# Fitting a nanobody to a bacterial sorting domain

A tyrosine on one of the target's strands meets three hydrophobic side chains of the starting nanobody. The target is a secretion system C-terminal sorting domain-containing protein from Ignavibacteriota. All structures and binding effects here are computed predictions, not laboratory findings.

Target sequence: MIISSDGIMMTKQFIFSYAGPKEFKLEQNFPNPFNPTTTIQYQIPVIASETKQSAVKLIVYDILGSEVATLVNDEQEAGYYEVSWNASNFASGAYIYRLQTGSFVSVKKMMLLR

Starting nanobody: QVQLQESGGGLVQAGGSLRLSCTASGRTLSSYVFGWFRQAPGKEREFVATVRWSAGYTDYADSVKGRFTISRDNAKNTVYLQMNSLKPEDTAVYYCAALKFRSGPTSGSWAYWGQGTQVTVSS

Folding the sequences together gives this model.
């Protein structure tokens, strides 16, 4: 990487042995309980070397299994991600969020306290 | 924007232990993944461990699993790397780094780095 700016650095990239996270992981939202906004963090692993991006869906359901929001429906490369949900139009109670990418699925529960 | 400062490096005998500290300053530390990387002379910088600030989820390079523990102290805005059972091959400059979470489609890069702290393990 060649940098020649006068005290203002262009993006500097280091060659290192880490291509991205090794495991699929969906984290517990924070804050939890929340009112009315929460953040959900997750990671997409470096597993499918044949493509750079994976189809990723993150959907919120109520306790009856009805879909109430789609937070992510995109192609994403391996890496670390977050999304926020503003649930100001929804009733207090438990909600479930489900992250799916390819064959990986993870589910967590969150509590809205309005 | 996060600024990182490492400390705790030094000389230690093989089999010994050392704890590195990385003090983070900036807003919204929960929006970052924090990690430790290391670089021995003549080698590429390599991944050691990561921790998520908010959830505490950790990940480790295979070469350090079971010997190193990454953690963070929310009150002190500090990430730690506890290094046990040290070996001469652990000798390196250790760097604290941070990556900001993004909404996609691309992940952020490891764009925030400390100055590094030297760890030397004598046989």
């Amino acid at each position: 990487m060649i940098i020649s700016s006068d005290g203002i650095m262009m993006t500097k990239q280091f060659i290192f042995s880490y291509a991205g996270p090794k495991e699929f992981k969906l984290e517990q939202n924070f804050p939890n309980p929340f009112n009315p906004t929460t953040t959900i963090q997750y990671q997409i692993p470096v597993i499918a070397s044949e493509t750079k991006q994976s189809a990723v869906k993150l959907i919120v359901y109520d306790i009856l299994g009805s879909e109430v929001a789609t937070l992510v429906n995109d192609e994403q490369e391996a890496g670390y991600y977050e999304v926020s949900w503003n649930a100001s139009n929804f009733a207090s109670g438990a909600y479930i969020y489900r992250l799916q990418t390819g064959s990986f699925v993870s589910v967590k529960k969150m509590m809205l306290l309005r | 924007q996060v600024q990182l400062q490492e400390s705790g490096g030094g000389l230690v005998q093989a089999g010994g232990s050392l704890r590195l500290s990385c003090t983070a300053s900036g807003r919204t530390l929960s929006s970052y993944v924090f990690g430790w990387f290391r670089q021995a002379p003549g080698k590429e910088r390599e991944f050691v461990a990561t921790v998520r600030w908010s959830a505490g989820y950790t990940d480790y390079a295979d070469s350090v699993k079971g010997r190193f523990t990454i953690s963070r102290d929310n009150a002190k805005n500090t990430v730690y790397l506890q290094m046990n059972s040290l070996k001469p091959e652990d000798t390196a400059v250790y760097y604290c780094a941070a990556l900001k979470f993004r909404s996609g489609p691309t992940s952020g890069s490891w764009a925030y780095w400390g100055q590094g702290t030297q760890v030397t393990v004598s046989s």

Numbering runs sequentially along each chain, without an antibody scheme. That tyrosine, Tyr80, touches binder Val33 in the CDR1 loop and Leu99 and Phe101 in CDR3. CDR2 faces a polar patch around target Glu27, while the framework covers target Phe14, Phe16 and Tyr18. Each design modifies the baseline, the best binder so far.

## Arg52Gly + Ser54Ala + Tyr57Phe

What follows from removing three polar groups in CDR2? The design is predicted to bind far more weakly, with no reliable pose. Arg52 can no longer pair with target Glu27, nor Ser54 and Tyr57 hydrogen-bond to target Gln41 and Glu23. Any of these losses could contribute.

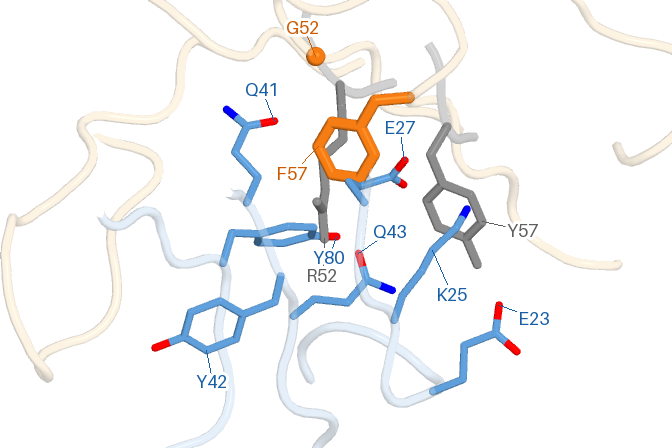
Tyr57Phe and Arg52Gly, old side chains gray and new orange, near target Glu23, Glu27 and Gln43 in blue. Only one of the repeated predictions is pictured each time, with dashes for its possible hydrogen bonds; a bond that most other predictions lack is treated as absent in the text.

## Tyr57Gln + Phe101Lys

How do polar chains compare with these two rings? Predicted binding is much weaker, and the placement uncertain. Phe101 normally rests against target Gln41, Tyr80, Tyr81 and Glu82, where burying a charge may be costly, though Gln57 could share responsibility.

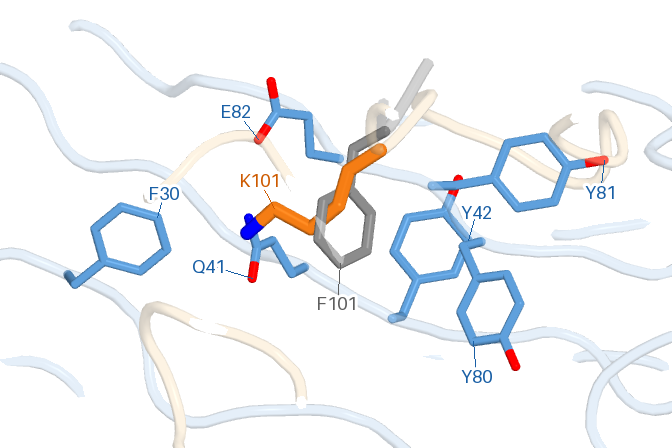
Phe101Lys, overlaid on the earlier pose, with target Gln41, Tyr80 and Glu82.

## Leu99Ile

Does moving a branch in CDR3 matter? The nanobody is predicted to bind more tightly, and this becomes the baseline. Both isomers touch target Tyr80, while binder Ser107 loses its contacts with target Gly79 and Tyr80. The contacts do not explain the gain.

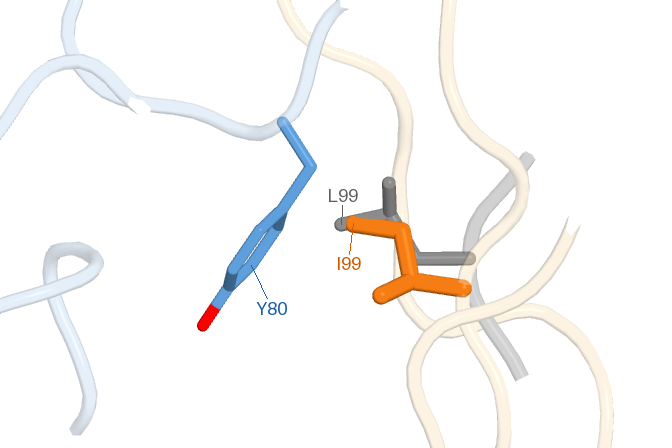
Leu99Ile beside target Tyr80.

## Tyr57Phe

What is this hydroxyl worth? Predicted binding is about the same, so the baseline stays. The ring still lies against target Lys25 and adds Glu27, perhaps offsetting binder Ser54's lost contacts with target Phe30 and Gln41.

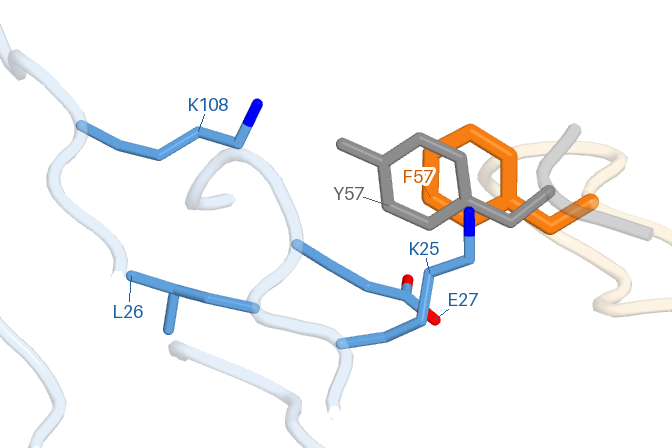
Tyr57Phe with target Lys25 and Glu27.

## Ser109Gly

How does a more flexible CDR3 fare? Expected affinity hardly moves, and the substitution is not kept. Serine has no steady partner, and glycine only grazes target Thr11 and Lys12. The pose shifts, trading contacts: binder Arg102 gains a salt bridge to target Glu77, while binder Phe37 and Trp110 leave target Phe16.

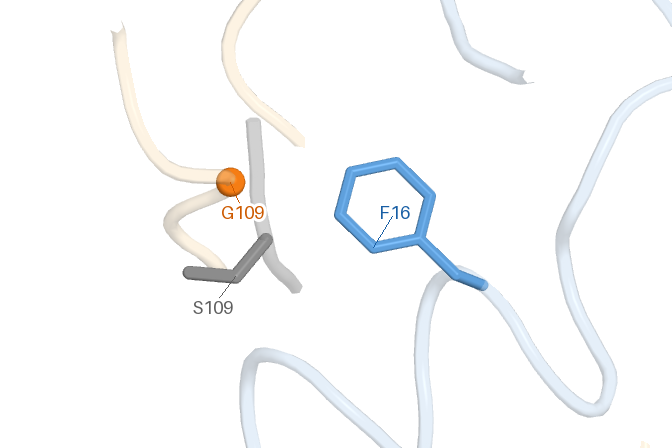
Ser109Gly near target Phe16, with the old binder overlaid on the new pose.

## Tyr57Lys + Thr106Tyr

What if CDR2 loses a ring and CDR3 gains one? This design is predicted to bind much more weakly. Lys57 scarcely reaches target Lys25, possibly through charge repulsion, and Tyr106 loses threonine's light touch on target Glu77 and Tyr81. The pose also moves.

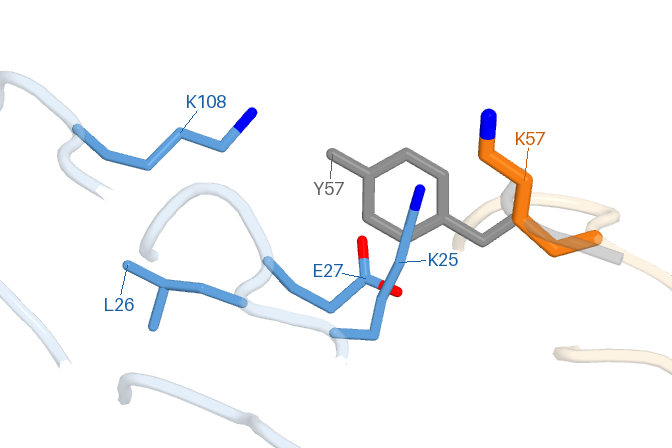
Tyr57Lys with target Lys25 and Glu27.

## Gly108Pro + Ser109Gly + Trp110Phe

What comes of rebuilding the end of CDR3? Tighter binding is predicted, and all three substitutions join the baseline. None makes steady contact, although Trp110 previously touched target Phe16 and Tyr18. Binder Lys100 and Arg102 gain salt bridges to target Glu82 and Glu77, so the reshaped loop may present its charges better.

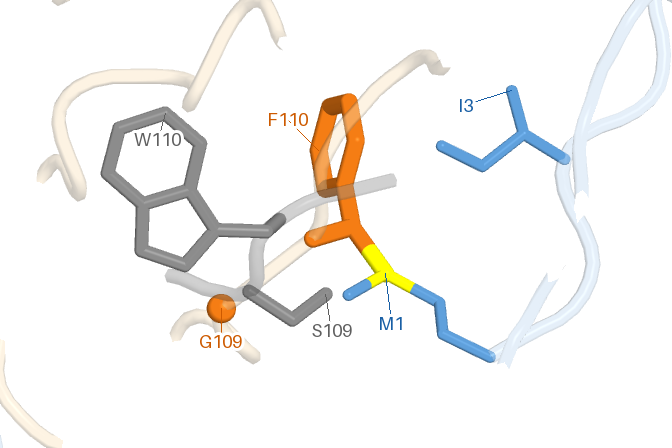
Trp110Phe and Ser109Gly near target Met1 and Ile3, with the old binder overlaid on the new pose.

## Gly104Ser

Does adding a small side chain here register? Predicted binding is essentially unchanged, and glycine stays. Either residue merely brushes target Tyr81, apparently leaving the hydroxyl little to do.

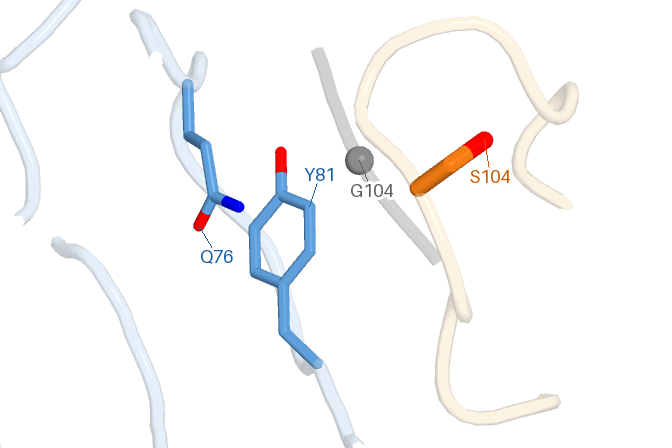
Gly104Ser near target Gln76 and Tyr81.

## Ala111Leu

What does extra hydrophobic bulk do late in CDR3? The design is predicted to bind about as tightly and is not retained. Alanine grazes target Thr11, whereas leucine settles against Phe16. Losing the salt bridge from binder Lys100 to target Glu82 may cancel that benefit.

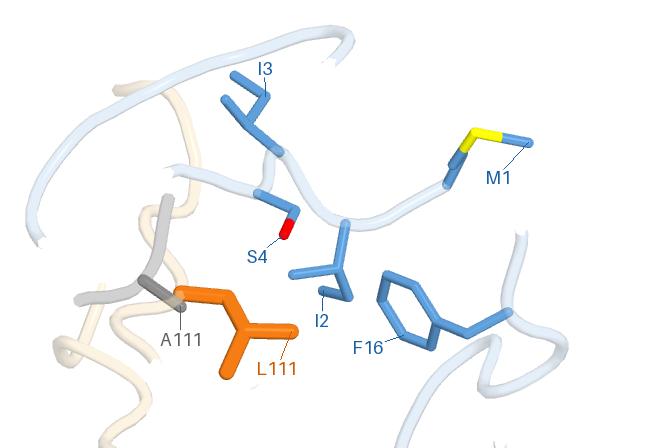
Ala111Leu with target Ile3 and Phe16.

## Tyr57Ile + Phe101Leu

Can aliphatic chains stand in for rings? Together they are predicted to bind far more weakly. Ile57 keeps target Lys25 but loses the hydrogen bond to Glu23, and Leu101 keeps all four of phenylalanine's partners. Flat rings may fit more closely, but the contacts hardly explain so large a drop.

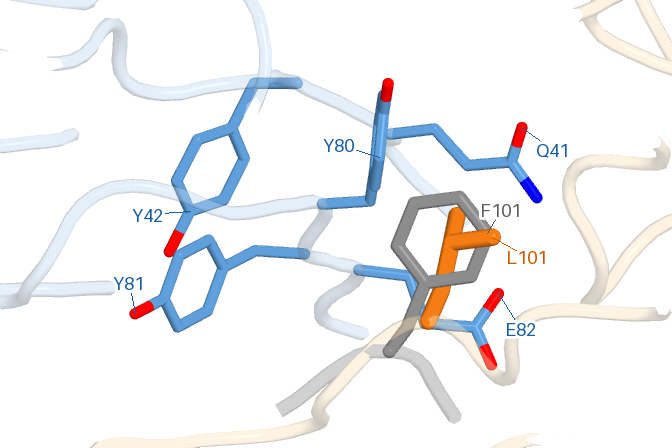
Phe101Leu among target Gln41, Tyr80, Tyr81 and Glu82.

## Thr28Ser + Arg52Leu

What happens when CDR1 loses a methyl and CDR2 a charge? The pair is predicted to bind more tightly and enters the baseline. Position 28 has no steady contact either way. Leu52 lies against target Glu27, giving up arginine's salt bridge there and its hydrogen bond to Gln43. Binder Asp59 gains a salt bridge to target Lys22, which may compensate, but neither substitution is tested alone.

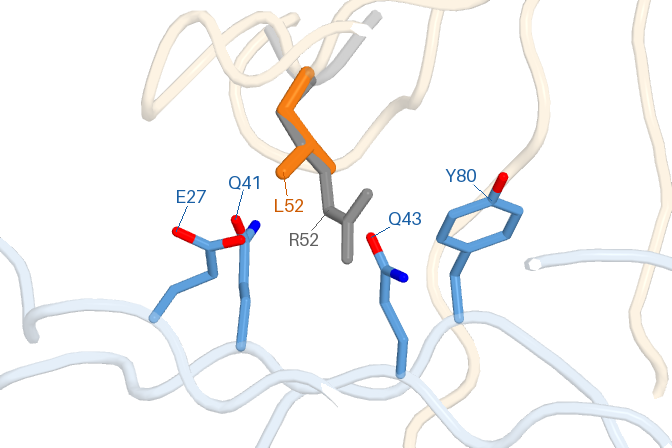
Arg52Leu with target Glu27, Gln43 and Tyr80.

## Ser31Phe + Ile99Leu

How does a CDR1 ring combine with restoring leucine? Modelled binding becomes much weaker. Phe31 touches target Phe30, Thr39 and Glu82 but forfeits serine's hydrogen bond to Glu82. As the pose shifts, residue 99 moves from target Phe14, its current partner, to Tyr18. Either change could be responsible.

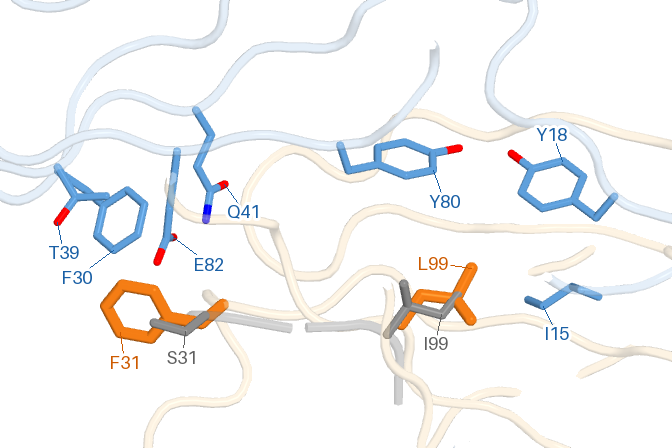
Ile99Leu and Ser31Phe with target Tyr18, Phe30 and Glu82.

## Pro105Tyr + Gly109Met

What do two larger residues do to CDR3? The nanobody is predicted to bind far more weakly, without a dependable pose. Pro105 normally touches target Asp74, while Gly109 has no steady partner. Proline restricts a backbone and glycine permits unusual turns, so replacing both may distort the loop.

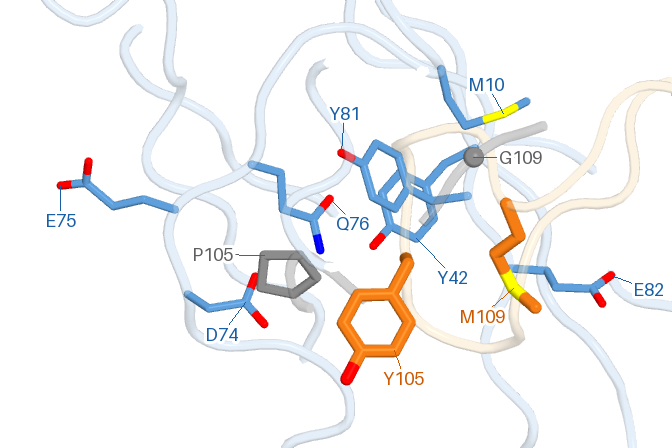
Pro105Tyr and Gly109Met, overlaid on the earlier pose, near target Met10 and Asp74.

## Ser103Gly

What does trimming this CDR3 serine do? Predicted affinity falls sharply, and no trustworthy pose emerges. Ser103 only skims target Glu82, so direct contact explains little. Glycine may loosen the neighboring backbone, where binder Arg102 hydrogen-bonds to the target strand.

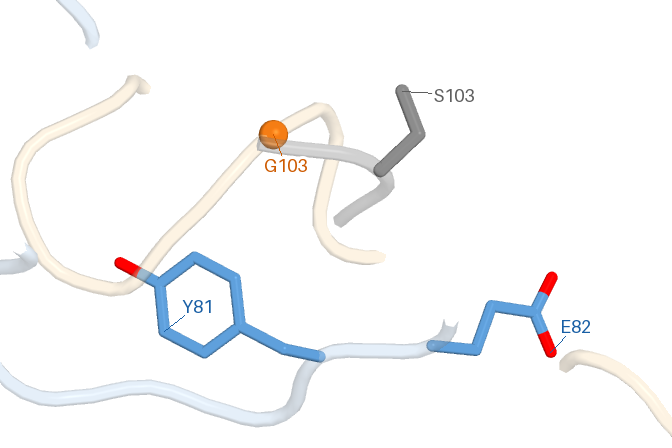
Ser103Gly, overlaid on the earlier pose, beside target Tyr81 and Glu82.

## Ile99Tyr

How does a ring suit the base of CDR3? Much weaker binding is predicted. Tyrosine meets target Tyr80 instead of isoleucine's partner, Phe14, suggesting that a compact branched chain fits better between these aromatics.

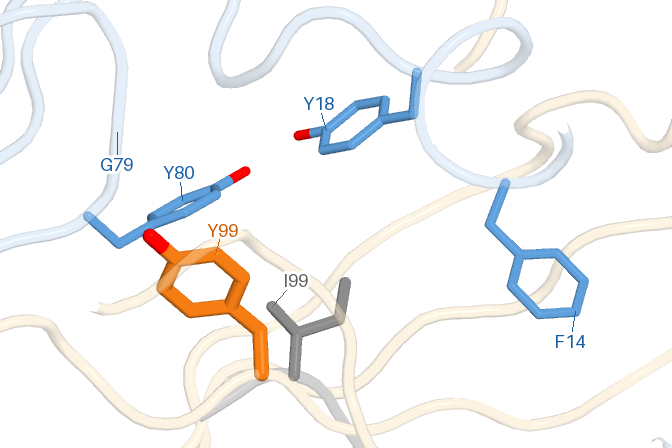
Ile99Tyr with target Phe14, Tyr18 and Tyr80.

## Phe101Leu

What does this substitution do alone? The design is predicted to bind far more weakly. Leucine retains target Tyr80, Tyr81 and Glu82 but loses Gln41. The pose shifts, and binder Ser30 and Ser31 lose contacts with target Phe30 and Glu82. The ring therefore seems to help position CDR1 too.

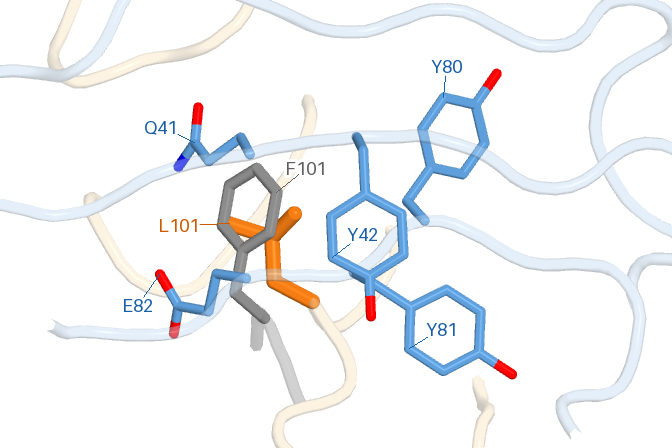
Phe101Leu with target Gln41, Tyr80 and Glu82.

## Phe101Gln + Ser103Lys + Thr106Ala

How does CDR3 respond to redistributed polarity? Computed binding is far weaker, with the pose unresolved. Ser103 and Thr106 have little direct contact to lose. Removing Phe101's packing on the target's Tyr80 strand is a plausible cause, though the effects cannot be separated.

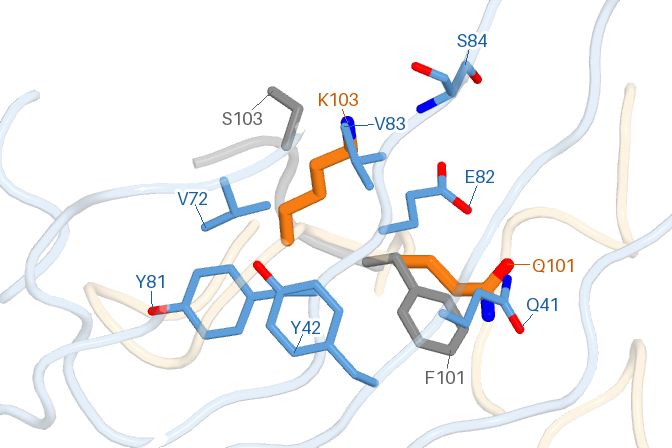
Phe101Gln and Ser103Lys, overlaid on the earlier pose, near target Gln41, Tyr81 and Glu82.

## Ser103Arg + Pro108Ser

What results from adding a charge and removing a proline? This pair is predicted to bind much more weakly. Like serine, Arg103 only grazes target Glu82, and position 108 still lacks a steady partner. Binder Arg45 leaves target Phe16 and binder Asp59 loses its salt bridge to target Lys22, perhaps through altered loop geometry.

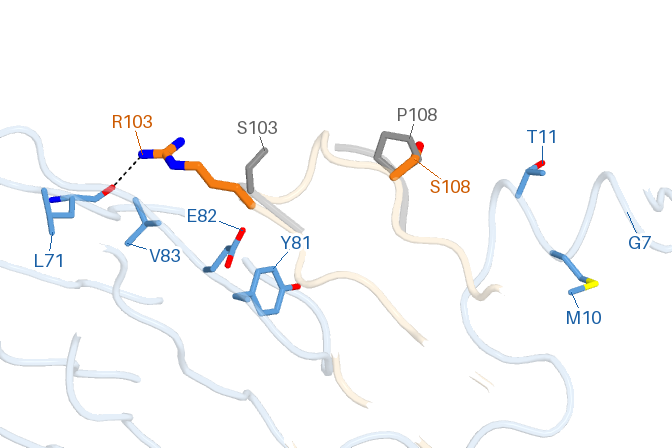
Ser103Arg and Pro108Ser with target Met10, Tyr81 and Glu82.

## Phe110Tyr

Does a hydroxyl matter on this CDR3 ring? Predicted binding stays about level, and the baseline stands. Tyrosine loses phenylalanine's contact with target Met10, which suggests that contact contributes little.

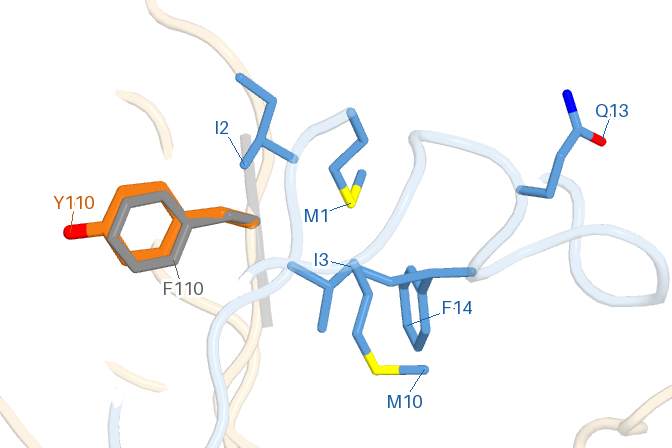
Phe110Tyr near target Met10 and Phe14.

## The resulting nanobody

The best design carries Thr28Ser + Arg52Leu + Leu99Ile + Gly108Pro + Ser109Gly + Trp110Phe and is predicted to bind far more tightly than the start, with a confidently modelled interface.

Final sequence: QVQLQESGGGLVQAGGSLRLSCTASGRSLSSYVFGWFRQAPGKEREFVATVLWSAGYTDYADSVKGRFTISRDNAKNTVYLQMNSLKPEDTAVYYCAAIKFRSGPTSPGFAYWGQGTQVTVSS

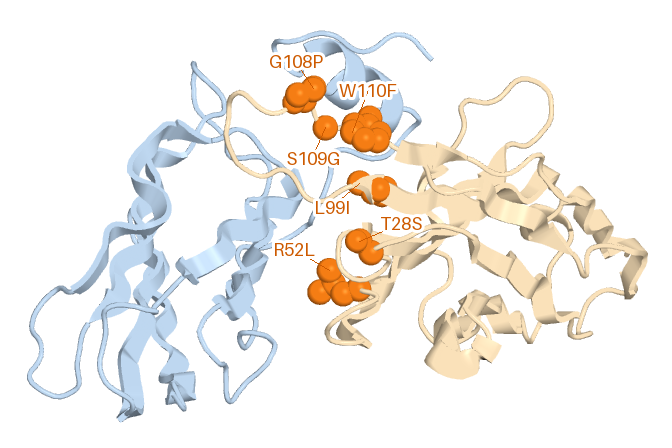
The final complex, target pale blue and binder pale orange, with side chains that differ from the start as orange spheres.

## What this target wants

The predictions favor phenylalanine at binder position 101, spanning target Gln41 and Tyr80 through Glu82. Beside it, binder Arg102 pairs its backbone with that strand and its charge with target Glu77. Isoleucine is preferred at 99, against target Phe14, while framework Phe37, Arg45 and Phe47 cover target Phe16 and Tyr18.

In CDR2, they favor tyrosine or phenylalanine at 57, over target Lys25. Leucine serves at 52, alongside binder Ser28, with binder Asp59 pairing with target Lys22.

The models argue against leucine at 101, tyrosine at 99 and glycine at 103. Less directly, combined substitutions caution against removing the ring at 57, enlarging Ser31, or replacing Pro105, Pro108 and Gly109, which may shape CDR3 despite making little contact with the target.